The surface that the nanobody covered lay mostly at the two ends of its target's chain, taking in the N-terminal stretch, a C-terminal helix and the tail beyond it. The target was the cellobiose-specific IIB component of a phosphotransferase system from Thermoactinomycetaceae. All structures and binding effects here are model predictions, not experimental findings.

Target sequence: MSKPIRLLILCSMGMTSGILCKKVTDAAVHRRIQLVAEASGVAHFRFKAKEADAVLLEPQVRHLIKELGPIAIQHHIPLEPIDPVAFATMNGEKVLNQVLSMLRRHAAEQWDS

Starting nanobody: QVQLVESGGGLVQAGGSLRLSCAASESISSFSAVGWFRQAPGPEREFVATINWRIDGIYYRNSVKGRFTISRDNAKNTVYLQMNNMKPEDTAVYYCAAGNKFRLGRPEYYDYWGQGTQVTVSS

Predicted complex (target, then binder):
């Protein structure tokens, strides 16, 4: 069985993060994509980053992108804010499409040194 | 113990073609990606091409785009590199590598490596 894509959603510890993770996971199952989604508070990101393939920021923590971005770069994983419409409507399919697009762009980047 | 074995190397005239094979001792579906690197005289292994089937991504070094094609055959546990319109600068030892990362262009992202196969392109 293929290793799943590990999506990490960073949040302010609200209950909606668990619902969004389930909706993204359900969308992946429907499309037969192996993916696990986990929500976590920002304080845990340094430890969880090494196990993640992609990181999404909820709107409540997007202001921390300057602090969190270098950690993601260090671990060679893409990080960006969730599409605001997808978040507002809890649209798991749109979030899944965003994750796949992030991974494809990231995989295509040229590497320095 | 995962083993990767390259084959298909050899001597070819400029403009010619070769097809490299990378056979795995285990199912290739246990990896996320298989890539080809090459090393001419010097310390660095240079990215050539990779295929990542978790995201349906195929990626090439710019200097080989349009000339080289990477593909896989799951039934044979094999990844191929078809090299067409070959040039003297393609001369190198070619290595197959497998791994589980989504960053694909550097050797450190791959956990398993073959022993290499020599490709020589004469003028």

Both chains are numbered sequentially, without an antibody scheme. Swaps always refer to the binder, and each round was made on the template, the best design up to that point.

Round 1 combined Y59S in CDR2 with R103I in CDR3. The tyrosine had rested on target A107 and A108, the arginine on target H76 and H106. Introducing the pair decreased predicted affinity. No reliable pose emerged, and either lost side chain could have been responsible.

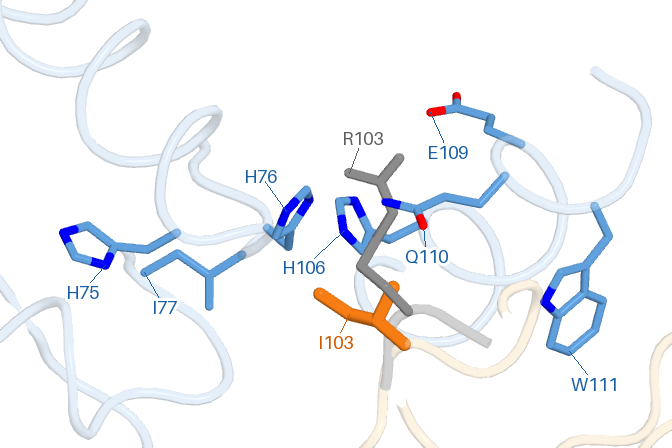
R103I near target H76 and H106, with the old side chain gray, the new one orange and target residues blue. Only one of the repeated predictions is pictured each time, with dashes for its possible hydrogen bonds; the description keeps to bonds found in a majority of the models.

Round 2 made F102M and L104R in CDR3. The phenylalanine had packed against target I5, D53 and L103, while the leucine grazed target A107 and W111. The computed verdict was a loss. The complex became uncertain, possibly because a charge suited the leucine's nonpolar neighbors poorly.

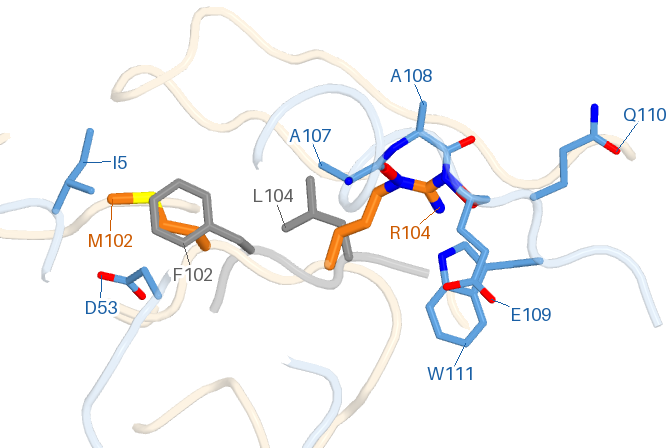
F102M and L104R near target I5, D53, A107 and W111.

Round 3 tried I55W in CDR2, where isoleucine lay against target L103 and R104 and made a backbone hydrogen bond to the latter. The swap was a setback for predicted binding. No dependable pose remained, perhaps because the broad double ring fitted badly against the helix.

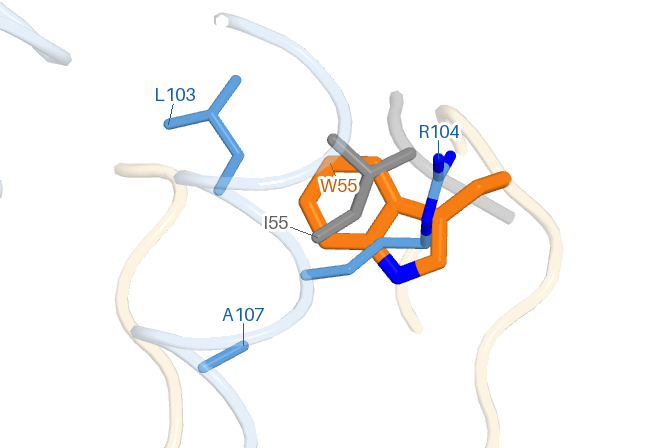
I55W beside target L103, R104 and A107.

Round 4 shortened the same isoleucine with I55V and added L104K, replacing the leucine that brushed target A107 and W111. Modelled binding got worse. The binder could not be placed with confidence, and the valine's own effect was not separable.

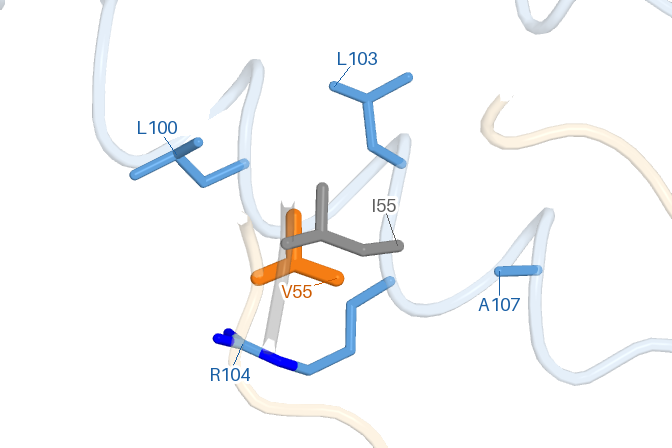
I55V beside target L100, L103, R104 and A107.

Round 5 paired R54N with Y59R in CDR2. The arginine had hydrogen-bonded to the backbone of target K3 and P4, and the tyrosine had covered the two helix alanines. Introducing both lowered expected affinity. The pose was unresolved; asparagine may have lacked the reach, or the new arginine may have been a poor partner for alanines.

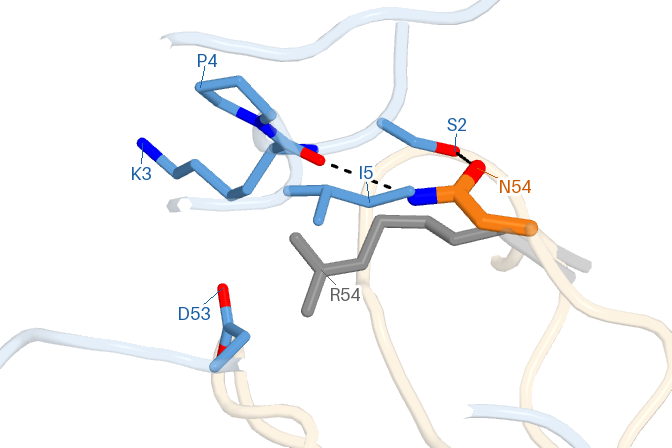
R54N near target S2, K3, P4 and D53.

Round 6 brought Y59F and R103S, altering the ring on target A107 and A108 and the arginine on target H76 and H106. The predicted verdict was a loss. No trustworthy pose was found. Serine was the more drastic change, but neither swap was isolated here.

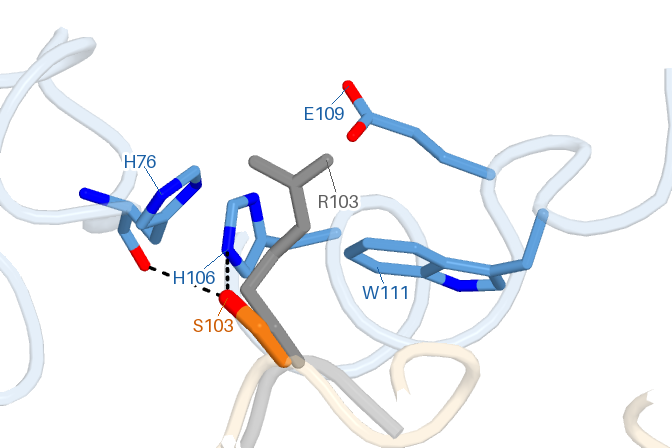
R103S near target H76 and H106.

Round 7 revisited those two contacts with Y59L and R103L, adding R106Q at a CDR3 position with no steady partner. Together they set back computed binding. The placement was again uncertain, suggesting that leucines could not stand in for both the ring and the arginine.

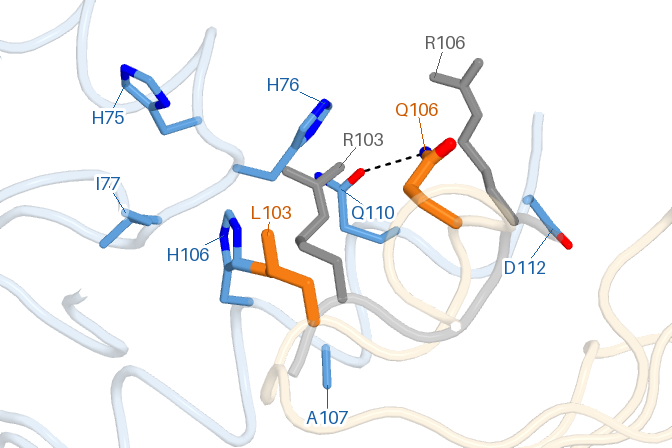
R103L and R106Q near target H76, H106 and D112.

Round 8 tested L104K alone, at the light contact with target A107 and W111. Predicted binding worsened, and the starting design remained the template. Lysine was enough to unsettle the pose, which suggested that this patch disfavored a positive charge and could also account for rounds 2 and 4.

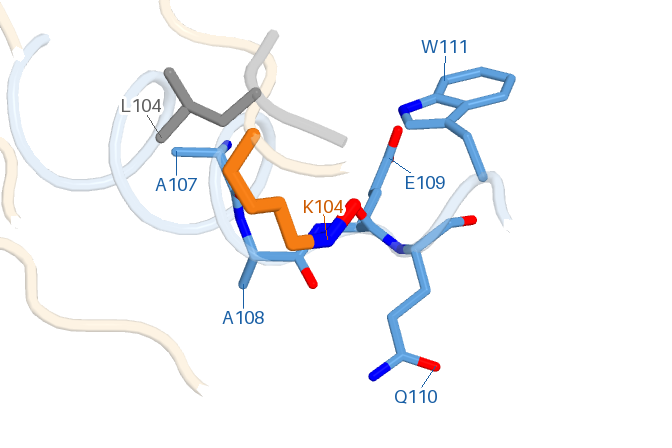
L104K near target A107 and W111.

Round 9 combined F31L in CDR1 with L104I and R106L. Of the old residues, only the leucine had regularly touched the target, lightly, at A107 and W111. The three swaps increased predicted affinity and gave a new template. Binder I104 now packed against both of those residues, L31 grazed target S2, and L106 had no steady partner. Binder Y59 also gained a hydrogen bond to the backbone of target R104. Closer nonpolar packing by isoleucine was a plausible cause, though the credit belonged to the set.

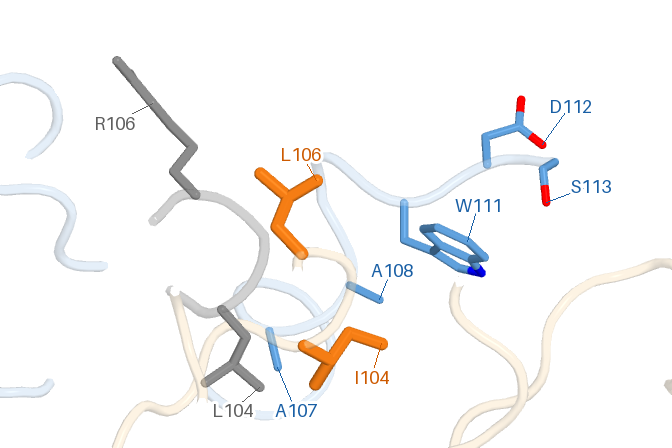
L104I and R106L near target A107, W111 and D112.

Round 10 made Y59L alone, replacing the tyrosine that held that hydrogen bond and covered target A107 and A108. The computed verdict was a large loss. No convincing pose survived. Leucine kept the hydrophobicity but gave up both the hydroxyl and the flat ring, so greasiness alone seemed insufficient.

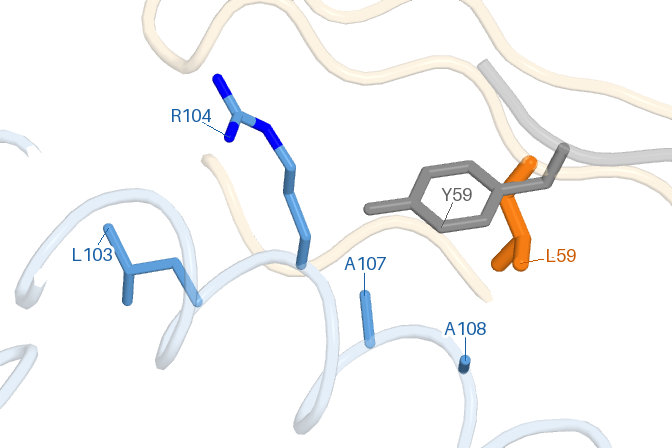
Y59L beside target R104, A107 and A108.

Round 11 joined S30E in CDR1 with F102M. The serine had skimmed target M1, S2 and K3, and the phenylalanine by now packed only on target D53. The pair greatly improved predicted binding and was carried forward. Binder E30 lay against target M1, while M102 reached both D53 and L103. Binder D56 gained a salt bridge and a backbone hydrogen bond with target R104. Flexible methionine may have let the loops settle more closely, although the glutamate could equally have contributed.

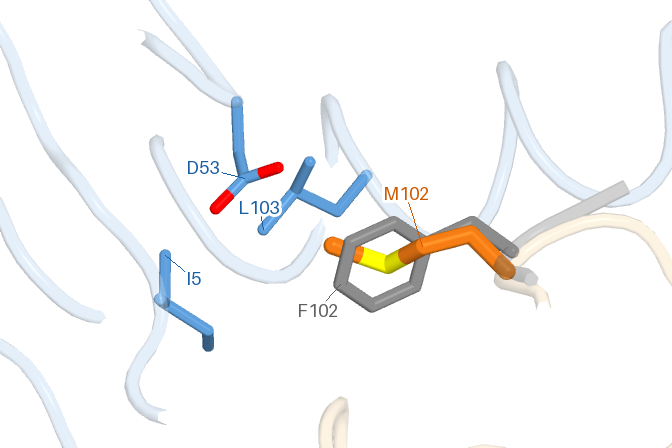
F102M beside target I5, D53 and L103.

Round 12 made Y59F, R103L and G105D. The tyrosine had contacted target R104 and A108, the arginine had hydrogen-bonded to target H106 and leaned on Q110, and the CDR3 glycine had grazed target W111. Modelled binding got much worse. The pose was no longer credible; losing the arginine's bond or the glycine's backbone freedom might have explained it.

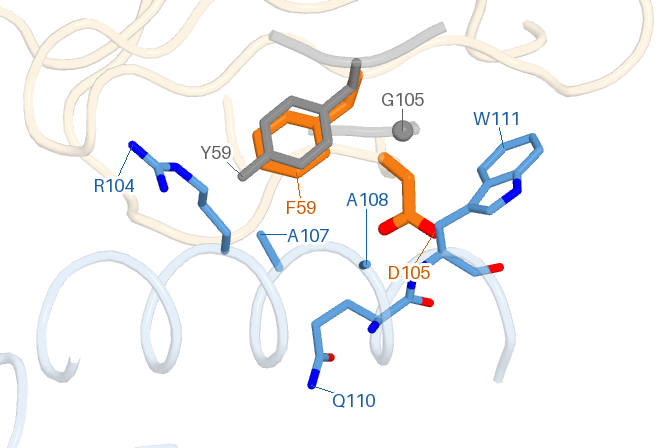
Y59F and G105D near target R104, A108 and W111.

Round 13 changed CDR3 with M102F, I104A and G105N. The methionine had touched target D53 and L103, the isoleucine A107 and W111, and the glycine just the edge of W111. Introducing them sharply decreased predicted affinity. Binder F102 kept the methionine's partners and N105 brushed the target's tail, but A104 retained only a backbone bond to target A107. Binder F47, in the framework, lost target W111, while S29 and D56 lost backbone bonds to target S2 and R104. New contacts, including binder L106 on the tryptophan, did not compensate. Alanine was probably too small to support the earlier packing, though it was not tested alone.

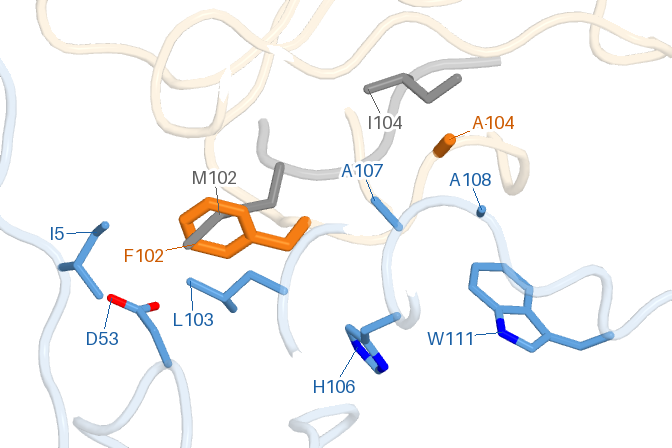
M102F and I104A near target D53, L103, A107 and W111.

Round 14 paired E30S with R103T, replacing the glutamate on target M1 and the arginine on target H106 and Q110. The predicted verdict was a heavy loss. No secure pose remained. Earlier templates had accommodated serine at binder position 30, whereas every design lacking binder R103 had lost its pose, making the threonine the likelier cause.

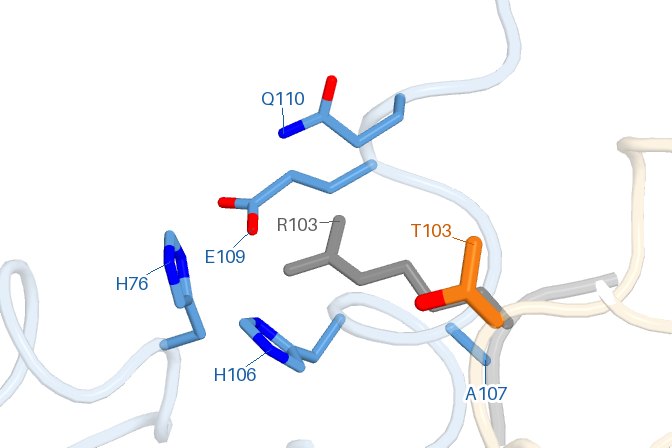
R103T near target H76, H106 and Q110, with the variant laid onto the earlier design's pose.

Round 15 combined E30R, I55Y and D56E. The glutamate had touched target M1, the isoleucine L103 and R104, and the aspartate had formed salt bridges with target R31 and R104. The set was roughly neutral for computed binding, and the template stayed. Binder R30 only grazed target M1 and S2, Y55 added target A107, and E56 kept both bridges while reaching target I33. Preserving the acid may have held the interface together. The tolerated tyrosine suggested that bulk alone had not caused tryptophan's earlier setback.

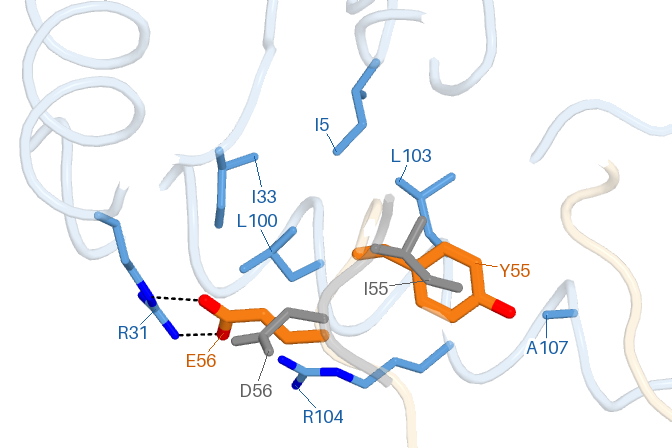
I55Y and D56E near target R31, I33, L103, R104 and A107.

Round 16 tried Y59F alone, removing the hydroxyl from a residue that hydrogen-bonded to the backbone of target R104 and packed on A108. Predicted binding got better, and this became the template. The phenyl ring lay across target R104, A107 and A108. Aromatic packing apparently mattered more than the hydrogen bond, and the losses in rounds 6 and 12 probably came from the accompanying swaps.

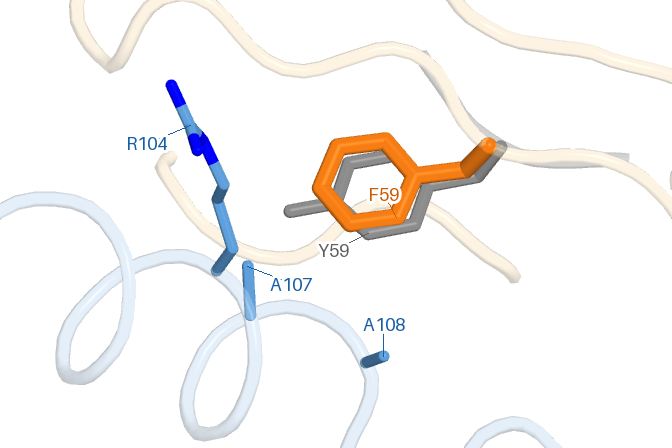
Y59F beside target R104, A107 and A108.

That design was the best overall. It carried S30E, F31L, Y59F, F102M, L104I and R106L, had a confidently modelled interface, and was predicted to bind far better than the start.

Final nanobody: QVQLVESGGGLVQAGGSLRLSCAASESISELSAVGWFRQAPGPEREFVATINWRIDGIFYRNSVKGRFTISRDNAKNTVYLQMNNMKPEDTAVYYCAAGNKMRIGLPEYYDYWGQGTQVTVSS

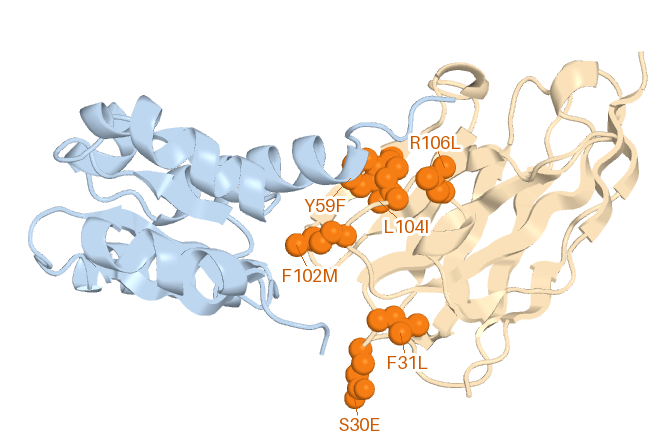
The final complex, with the target pale blue, the binder pale orange and side chains that differ from the start as orange spheres.

The predictions favored nonpolar cover for the target's C-terminal helix and tail: binder I55 and M102 against target L103, an aromatic ring at 59, preferably phenylalanine, across target R104, A107 and A108, and I104 with F47 against target W111. Around that core, the favored designs kept an acid at binder 56 for target R31 and R104, binder R54 for target D53 and the backbone of K3 and P4, and a backbone bond from binder S29 to target S2. The predictions disfavored tryptophan at binder 55, leucine at 59 and lysine at 104, and probably arginine or alanine at 104 too. They also argued for retaining binder R103, although it was never swapped alone and was not among the final design's main contacts.